# Mutating a nanobody against a Streptomycetaceae lipocalin-family protein

The target was a Streptomycetaceae protein of the lipocalin / cytosolic fatty-acid binding protein family.

Target sequence: MASVVGRYEMTSSDDNYDAYLKAIDVGMIQRNLAGKAKPTEEISENGGRYTLKTLTALKNTEINFVLGEEFDEETFDNRKIRSTVTRDGAKLVHVQKYGENEALIVRTFTDTSMEVTYSAQDVISARTFRRI

Starting nanobody, numbered sequentially along the chain: QVKLEESGGGLVQAGGSLRLSCAASGSLKRFVSVGWFRQAPGKEREFVADINIILDSTYYADSVKGRFTIYRDNYKNTVYLQMNSLKPEDTAVYYCNALGWSRPEHYWGQGTQVTVSS

Predicted complex (target, then binder):
């Protein structure tokens, strides 16, 4: 089973990422910035507590969680939401609660890559990352 | 309601081939991934193969790499597992599993028996 711990740099993003961000109510300025970003993600774990950092030239974010335990998340556009991350084999399944709506981020890990889907409402987008 | 129906199991001699099918009751595009798990008597359920519906990437357990191929037909809303060079150790009930993205739930089929005789 591939480890989730590591560093990952984006290698591709599909044409739906802006639509996904719009579906989770990200404003136009923040969507334009996010669309231009080329993020690196870093995942670490210590004693069952995970840290996921998203690093870009413009902004860094960080979330800290224990698998299966709901936590407070501050999104990159500065909203405070309730989130849960679970482990499903080679996947981390991240559910974000935006009021009555949910968004889903699924990260799938191999020895060489992290493949990510982002979905909300009737929109789904995908990005790929290589392990570095 | 999402339903997954497996078919294609049966009895086959070692070295033979079978193709399993997992037909979804609606569009495959409602899922992040669809894959296969198996469970032999007295053992825990184990991962076999998975296909990412959005990226079309595939993913295999080491024990089946090179022998099994997962692929899909979006027109038929069906995911297939082509199983070649079958071994007695592949004997198990094979379950289809899908992960939904609109509702982040796992959906399971009822299973199809694969028996490989020596």
């Amino acid at each position: 089973m591939a480890s989730v711990v590591g560093r990952y740099e984006m290698t591709s993003s599909d044409d739906n990422y802006d639509a996904y961000l719009k579906a989770i109510d990200v404003g136009m300025i923040q969507r334009n910035l996010a669309g231009k970003a080329k993020p690196t993600e870093e995942i670490s774990e210590n004693g069952g507590r995970y840290t996921l950092k998203t690093l870009t030239a413009l902004k860094n974010t960080e979330i800290n969680f224990v698998l299966g335990e709901e936590f407070d998340e501050e999104t990159f556009d500065n909203r405070k939401i309730r989130s849960t991350v679970t482990r499903d084999g080679a996947k981390l399944v991240h559910v974000q609660k935006y009021g009555e709506n949910e968004a889903l981020i699924v990260r799938t890990f191999t020895d060489t890559s992290m493949e990510v889907t982002y979905s909300a409402q009737d929109v789904i987008s995908a990005r790929t990352f290589r392990r570095i | 309601q999402v339903k997954l129906e497996e078919s294609g199991g049966g009895l086959v001699q070692a070295g033979g081939s079978l193709r399993l099918s997992c037909a979804a009751s609606g569009s495959l595009k409602r899922f992040v991934s669809v894959g296969w798990f198996r469970q032999a008597p007295g053992k825990e359920r184990e991962f076999v193969a998975d296909i990412n519906i959005i990226l079309d990437s595939t993913y295999y357990a080491d024990s089946v790499k090179g022998r099994f191929t997962i692929y899909r037909d979006n027109y038929k809303n069906t995911v297939y597992l082509q199983m070649n060079s079958l071994k007695p150790e592949d004997t198990a009930v094979y379950y289809c599993n899908a992960l939904g993205w609109s509702r982040p739930e796992h959906y399971w089929g009822q299973g199809t028996q694969v028996t490989v005789s020596s």

All structures and binding changes described here are computational predictions, not laboratory observations.

## Mutant 1: Y59W

The binder with Y59W was predicted to be a much weaker hit than the incumbent, the best design so far, which here was the starting nanobody. Tyr59, in CDR2, had rested against the target's Thr108 and Thr110. With tryptophan there, the complex could not be modelled reliably. The larger ring may not have fitted over those threonines.

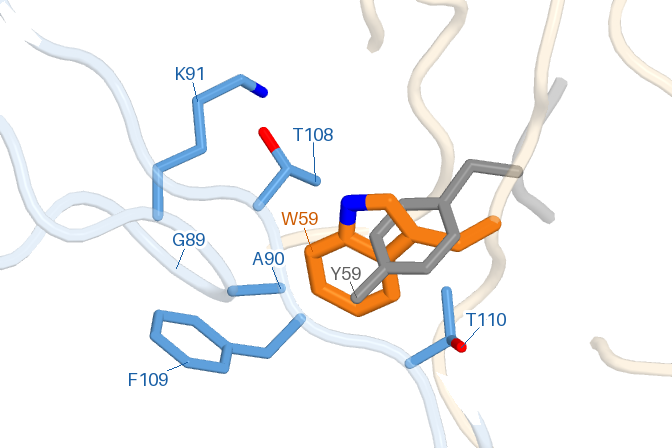
Y59W near the target's Thr108 and Thr110, with the old side chain in gray, the new one in orange and target residues in blue. Throughout, dashed lines are the polar contacts of just the one model drawn; the description keeps to bonds found in a majority of the models.

## Mutant 2: H106I

When H106I was applied to the binder, predicted binding fell sharply. His106, in CDR3, had formed a hydrogen bond with the target's Asp88, which an isoleucine side chain cannot do. No dependable binding pose emerged, perhaps because nothing in this mutant made up for the missing bond.

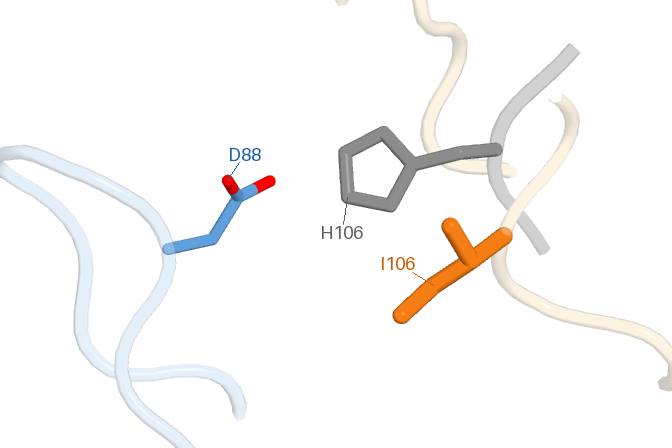
H106I beside the target's Asp88.

## Mutant 3: S33E

It seemed that S33E left computed affinity far lower. Ser33, in CDR1, had only grazed the target's Lys91. A glutamate might have paired with that lysine, but the mutant's placement on the target became uncertain. The binder's Asp50 already formed a salt bridge to Lys91, so a second acid could have crowded or repelled it.

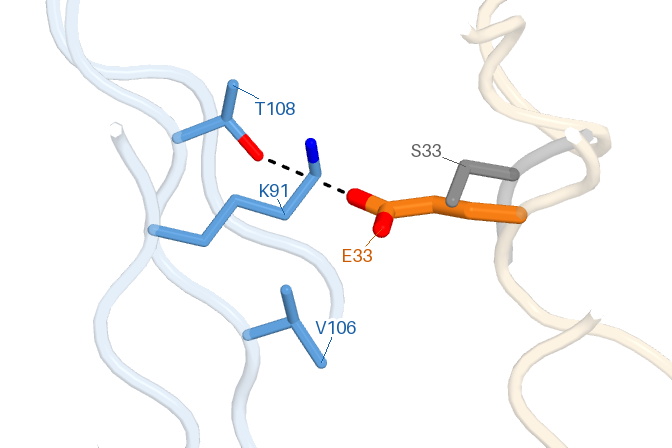
S33E with the target's Lys91, Val106 and Thr108.

## Mutant 4: P104S

In simulations, the P104S variant bound much less favorably than the incumbent. The binder's Pro104 had sat against the target's Val95 and Leu104, and the serine version yielded no trustworthy complex. Proline offers a nonpolar ring and restrains the backbone, so the swap plausibly cost both hydrophobic contact and CDR3 rigidity.

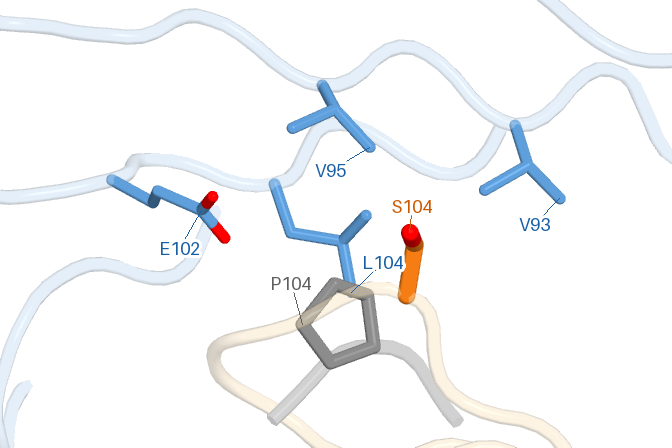
P104S near the target's Val95 and Leu104.

## Mutant 5: H106D

The binder with H106D was a far weaker predicted hit. Where His106 had hydrogen-bonded to the target's Asp88, the mutation introduced another acid, and no clear pose was found. Charge repulsion was a reasonable suspect, although neutral isoleucine had also fared badly at this position.

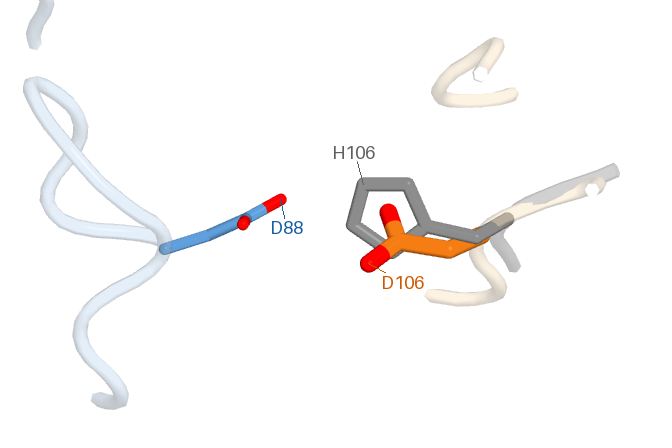
H106D beside the target's Asp88.

## Mutant 6: L55I and S57D

With L55I and S57D applied together, modelled binding dropped steeply. In CDR2, Leu55 had lain against the target's Glu115, Ala126 and Thr128, while Ser57 hydrogen-bonded to Glu115. The mutant could not be placed with confidence. Aspartate may have repelled Glu115, or isoleucine's earlier branch may have spoiled the fit, but the effects could not be separated.

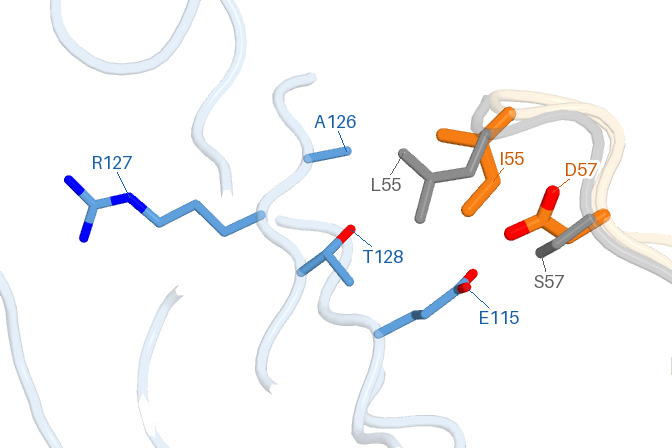
L55I and S57D with the target's Glu115, Ala126 and Thr128.

## Mutant 7: P104G and H106E

The pair P104G and H106E appeared to leave predicted affinity much lower. It removed the proline ring that met the target's Val95 and Leu104, and put an acid in place of the histidine bonded to the target's Asp88. No reliable pose resulted. Similar single mutations had each been damaging, so either could have been responsible.

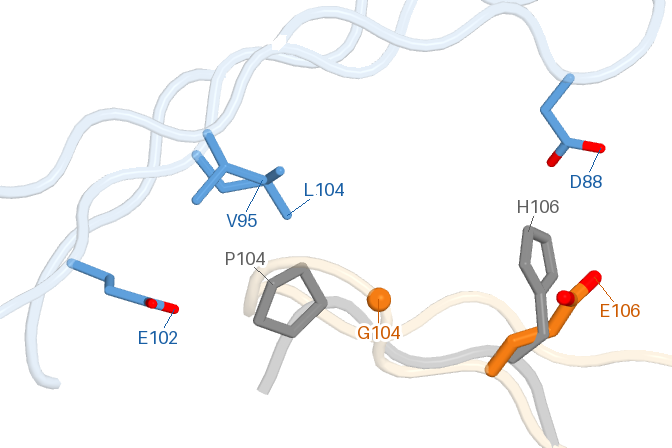
P104G and H106E laid onto the earlier design's pose, near the target's Asp88, Val95 and Leu104.

## Mutant 8: I54V

In the modelled complex, the I54V variant bound about as favorably as the incumbent. Ile54, in CDR2, had nestled against the target's Thr117 and Ile124, and valine kept both contacts. The two side chains are nonpolar and branch at the beta carbon, so isoleucine's extra carbon apparently added little. The starting design stayed in place.

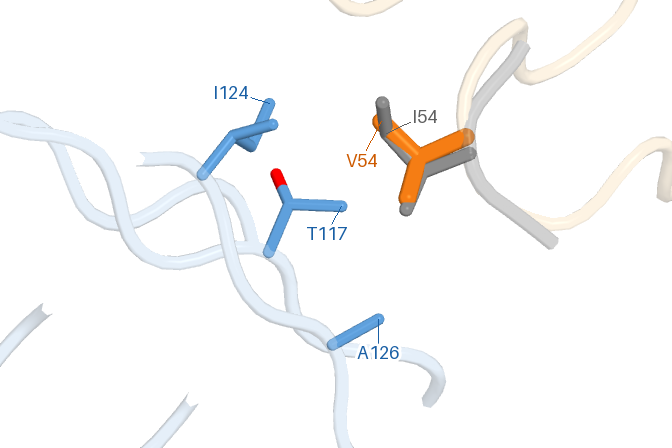
I54V with the target's Thr117, Ile124 and Ala126.

## Mutant 9: L55A and G100S

The binder with L55A and G100S was computed to be a much weaker hit. Alanine stripped away most of the side chain that had covered the target's Glu115, Ala126 and Thr128. Serine replaced a CDR3 glycine that had only brushed the target's Leu104. The resulting pose was uncertain. Lost contact at position 55 was a plausible cause, though neither mutation was tested alone.

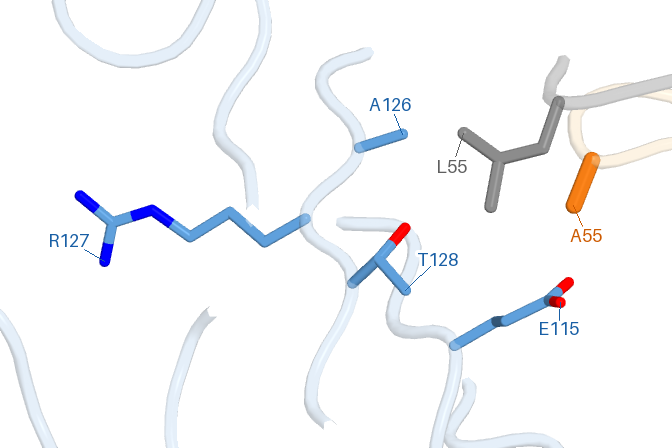
L55A with the target's Glu115, Ala126 and Thr128.

## Mutant 10: L99T and G100K

When L99T and G100K were applied, predicted binding went far down. Leu99, in CDR3, had made a hydrophobic contact with the target's Val106, while Gly100 scarcely reached the target's Leu104. No credible complex emerged. Threonine may have been too short and polar for the valine, or lysine too bulky or unsuitably charged for its spot.

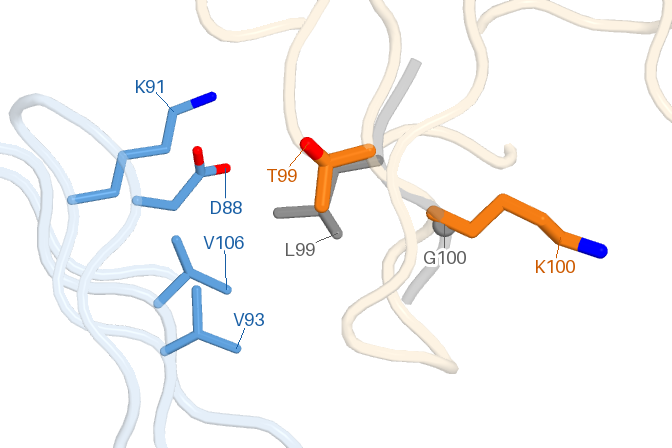
L99T and G100K near the target's Lys91, Val93 and Val106.

## Mutant 11: S102L and H106I

Together, S102L and H106I seemed to leave computed affinity higher, and this mutant became the incumbent. In CDR3, Ser102 had skimmed the target's Gln121, and leucine lightly touched both Gln121 and Asp122. Ile106 kept only a faint contact with the target's Asp88 in place of the hydrogen bond.

Elsewhere, the binder's Phe47 gained contact with the target's Met1, and Pro104 with the target's Glu102, while Trp101 lost a backbone hydrogen bond to the target's Ser119. These shifts suggested that the binder had settled slightly differently. Since H106I alone had been very damaging, S102L evidently mattered in this combination, although its own light contacts did not explain why.

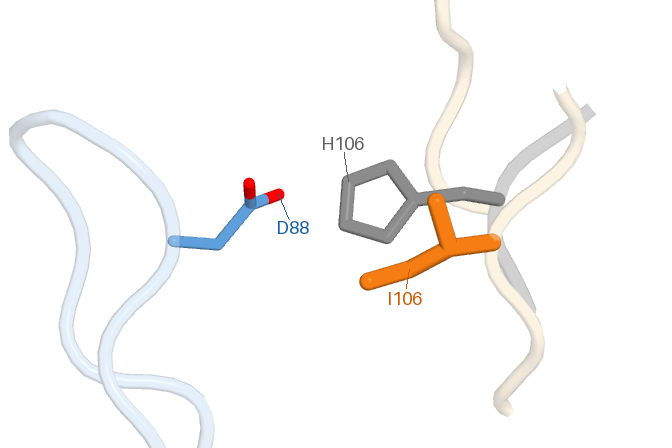
H106I beside the target's Asp88.

## Mutant 12: Y59N

In simulations, the Y59N variant bound about as well as the new incumbent. Tyr59 had leaned on the target's Thr108 and Thr110 and, in this background, hydrogen-bonded to Glu115. Asparagine merely brushed the target's Ala90, Phe109 and Thr110, while the binder's Leu99 picked up contact with the target's Lys91. That gain may have offset the losses, or the tyrosine may have contributed less than its contacts implied. Tyr59 was retained.

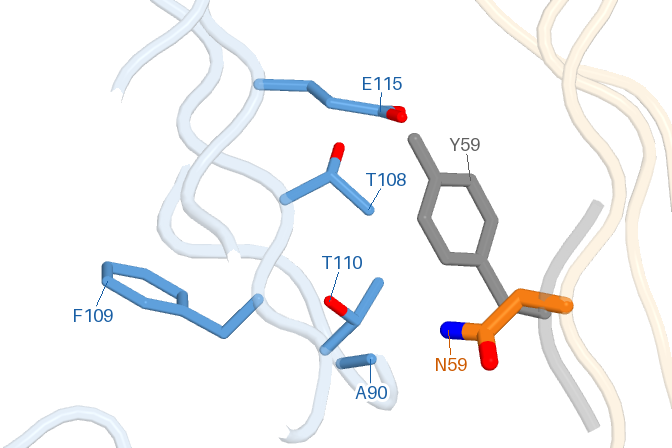
Y59N with the target's Ala90, Thr108, Thr110 and Glu115.

## Mutant 13: I54L

The binder with I54L was a weaker predicted hit than the incumbent. Leucine kept the contact with the target's Ile124 but traded Thr117 for Ser125, and the binder's Ile106 pressed more closely on the target's Asp88. Given that valine had been tolerated, shape probably mattered more than size: beta-branched side chains reached Thr117, and leucine did not.

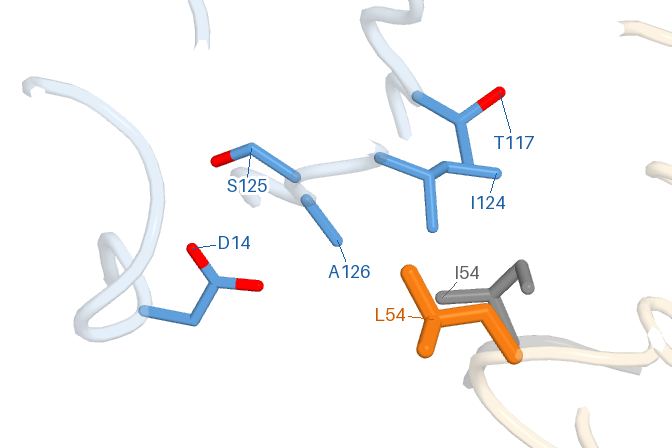
I54L with the target's Thr117, Ile124 and Ser125.

## Mutant 14: L55F

When L55F was applied, predicted binding rose sharply, and the mutation was carried forward. Leucine had contacted the target's Glu115, Ala126 and Thr128. Phenylalanine kept Glu115 and Ala126, gave up Thr128, and reached Val116, Thr117 and Arg127. The binder's Tyr59 also gained contact with the target's Ala90. A broad, flat ring probably covered these neighboring strands better than leucine could.

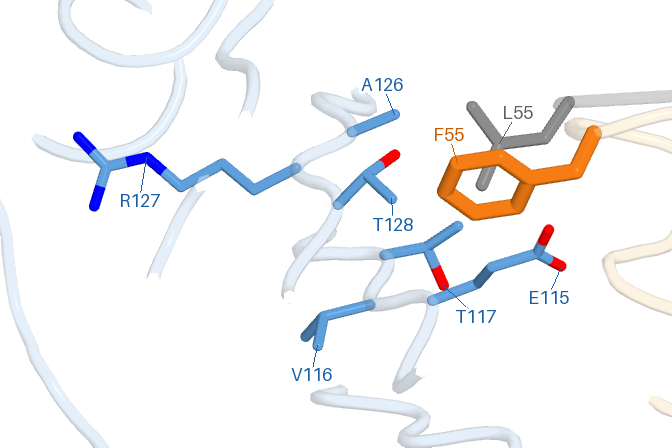
L55F with the target's Glu115, Val116, Thr117, Ala126 and Arg127.

## Mutant 15: G100D

It seemed that G100D left modelled affinity higher, so it joined the incumbent. Like the glycine before it, Asp100 made only glancing contact with the target's Leu104, and the contacts did not explain the gain. Aspartate might have restrained CDR3 or improved the binder's charge balance.

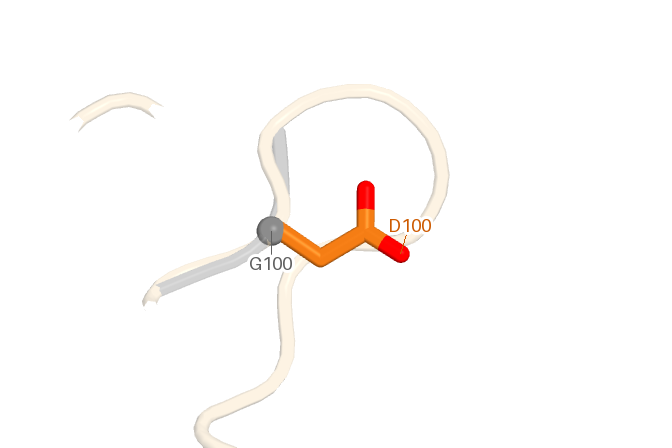
G100D, with no target residue close enough to be drawn.

## Mutant 16: I54R

In simulations, the I54R variant bound far less favorably than the incumbent. Isoleucine had fitted against the target's Thr117 and Ile124, whereas arginine left the pose unresolved. A long, charged side chain was probably a poor match for a spot that had preferred compact, beta-branched ones.

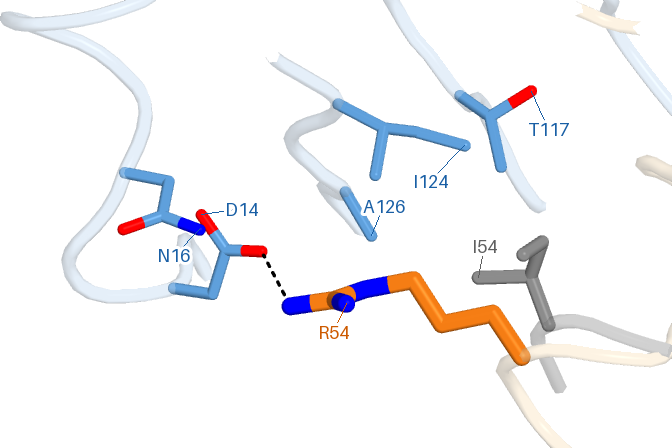
I54R near the target's Thr117, Ile124 and Ala126.

## Mutant 17: V32L

The binder with V32L was predicted to be a much weaker hit. Val32, in CDR1, had rested on the target's Val106. Leucine kept that contact and added Thr117, and the binder's Trp101 regained its backbone hydrogen bond to the target's Ser119. These added contacts did not account for the loss. The larger side chain may have strained the fit between the surrounding loops.

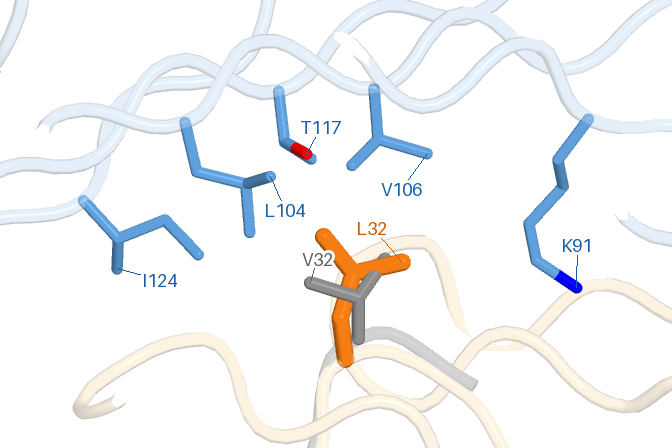
V32L with the target's Val106 and Thr117.

## Mutant 18: S57R

With S57R applied, computed binding stayed about flat. Serine had hydrogen-bonded to the target's Glu115, and arginine lay against the same residue and formed a salt bridge with it. The cost of desolvating the charges and ordering a long side chain may have cancelled the benefit. Ser57 was kept.

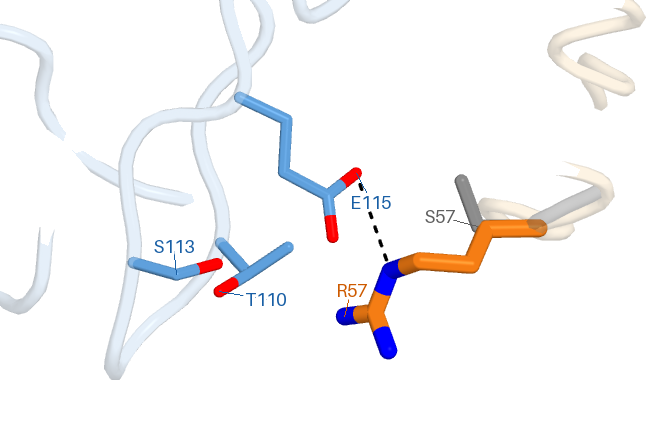
S57R with the target's Thr110, Ser113 and Glu115.

## What the target wants from a binder

The best design was mutant 15, carrying L55F, G100D, S102L and H106I. It had a confidently modelled interface and was predicted to bind far better than the starting nanobody.

Final sequence: QVKLEESGGGLVQAGGSLRLSCAASGSLKRFVSVGWFRQAPGKEREFVADINIIFDSTYYADSVKGRFTIYRDNYKNTVYLQMNSLKPEDTAVYYCNALDWLRPEIYWGQGTQVTVSS

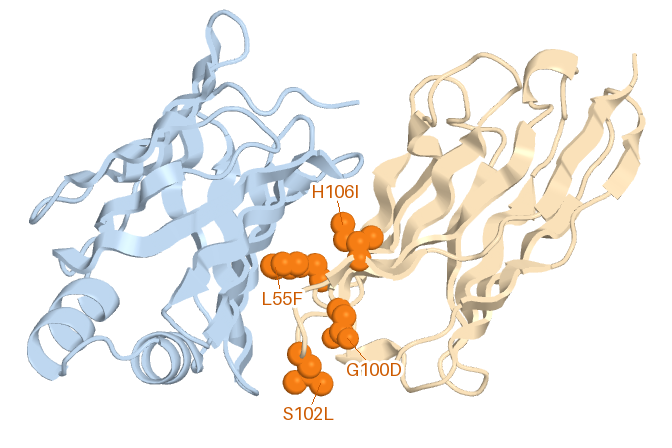
The final complex, with the target in pale blue, the binder in pale orange and side chains that differ from the start as orange spheres.

The predictions favored well-fitted nonpolar side chains across the target's strands. In CDR2, that meant phenylalanine at binder position 55, spanning the target's Glu115 to Thr117 and Ala126, and isoleucine or valine at 54, against Thr117 and Ile124. The binder's Val32 and Leu99 covered the target's Val106, and Pro104 met the target's Leu104. Trp101, never mutated, lay along the target's Ser119 and Asp122 to Ile124.

Polar partners surrounded these contacts. The binder's Asp50 and Ser33 engaged the target's Lys91, while Asn52 bonded to Thr108 and Asn97 to Asp88. The target's Glu115 accepted serine or arginine at binder position 57, and position 59 tolerated tyrosine or asparagine. In CDR3, the predictions favored Asp100, and favored Ile106 only when it came with Leu102.

They disfavored extra bulk at binder positions 32 and 59, leucine or arginine at 54, and serine in place of Pro104. Acids at 33 and 106 also fared badly, as did the double mutants that shrank Leu55 or Leu99 or put aspartate at 57. Added contacts helped less reliably than a side chain whose shape suited its place.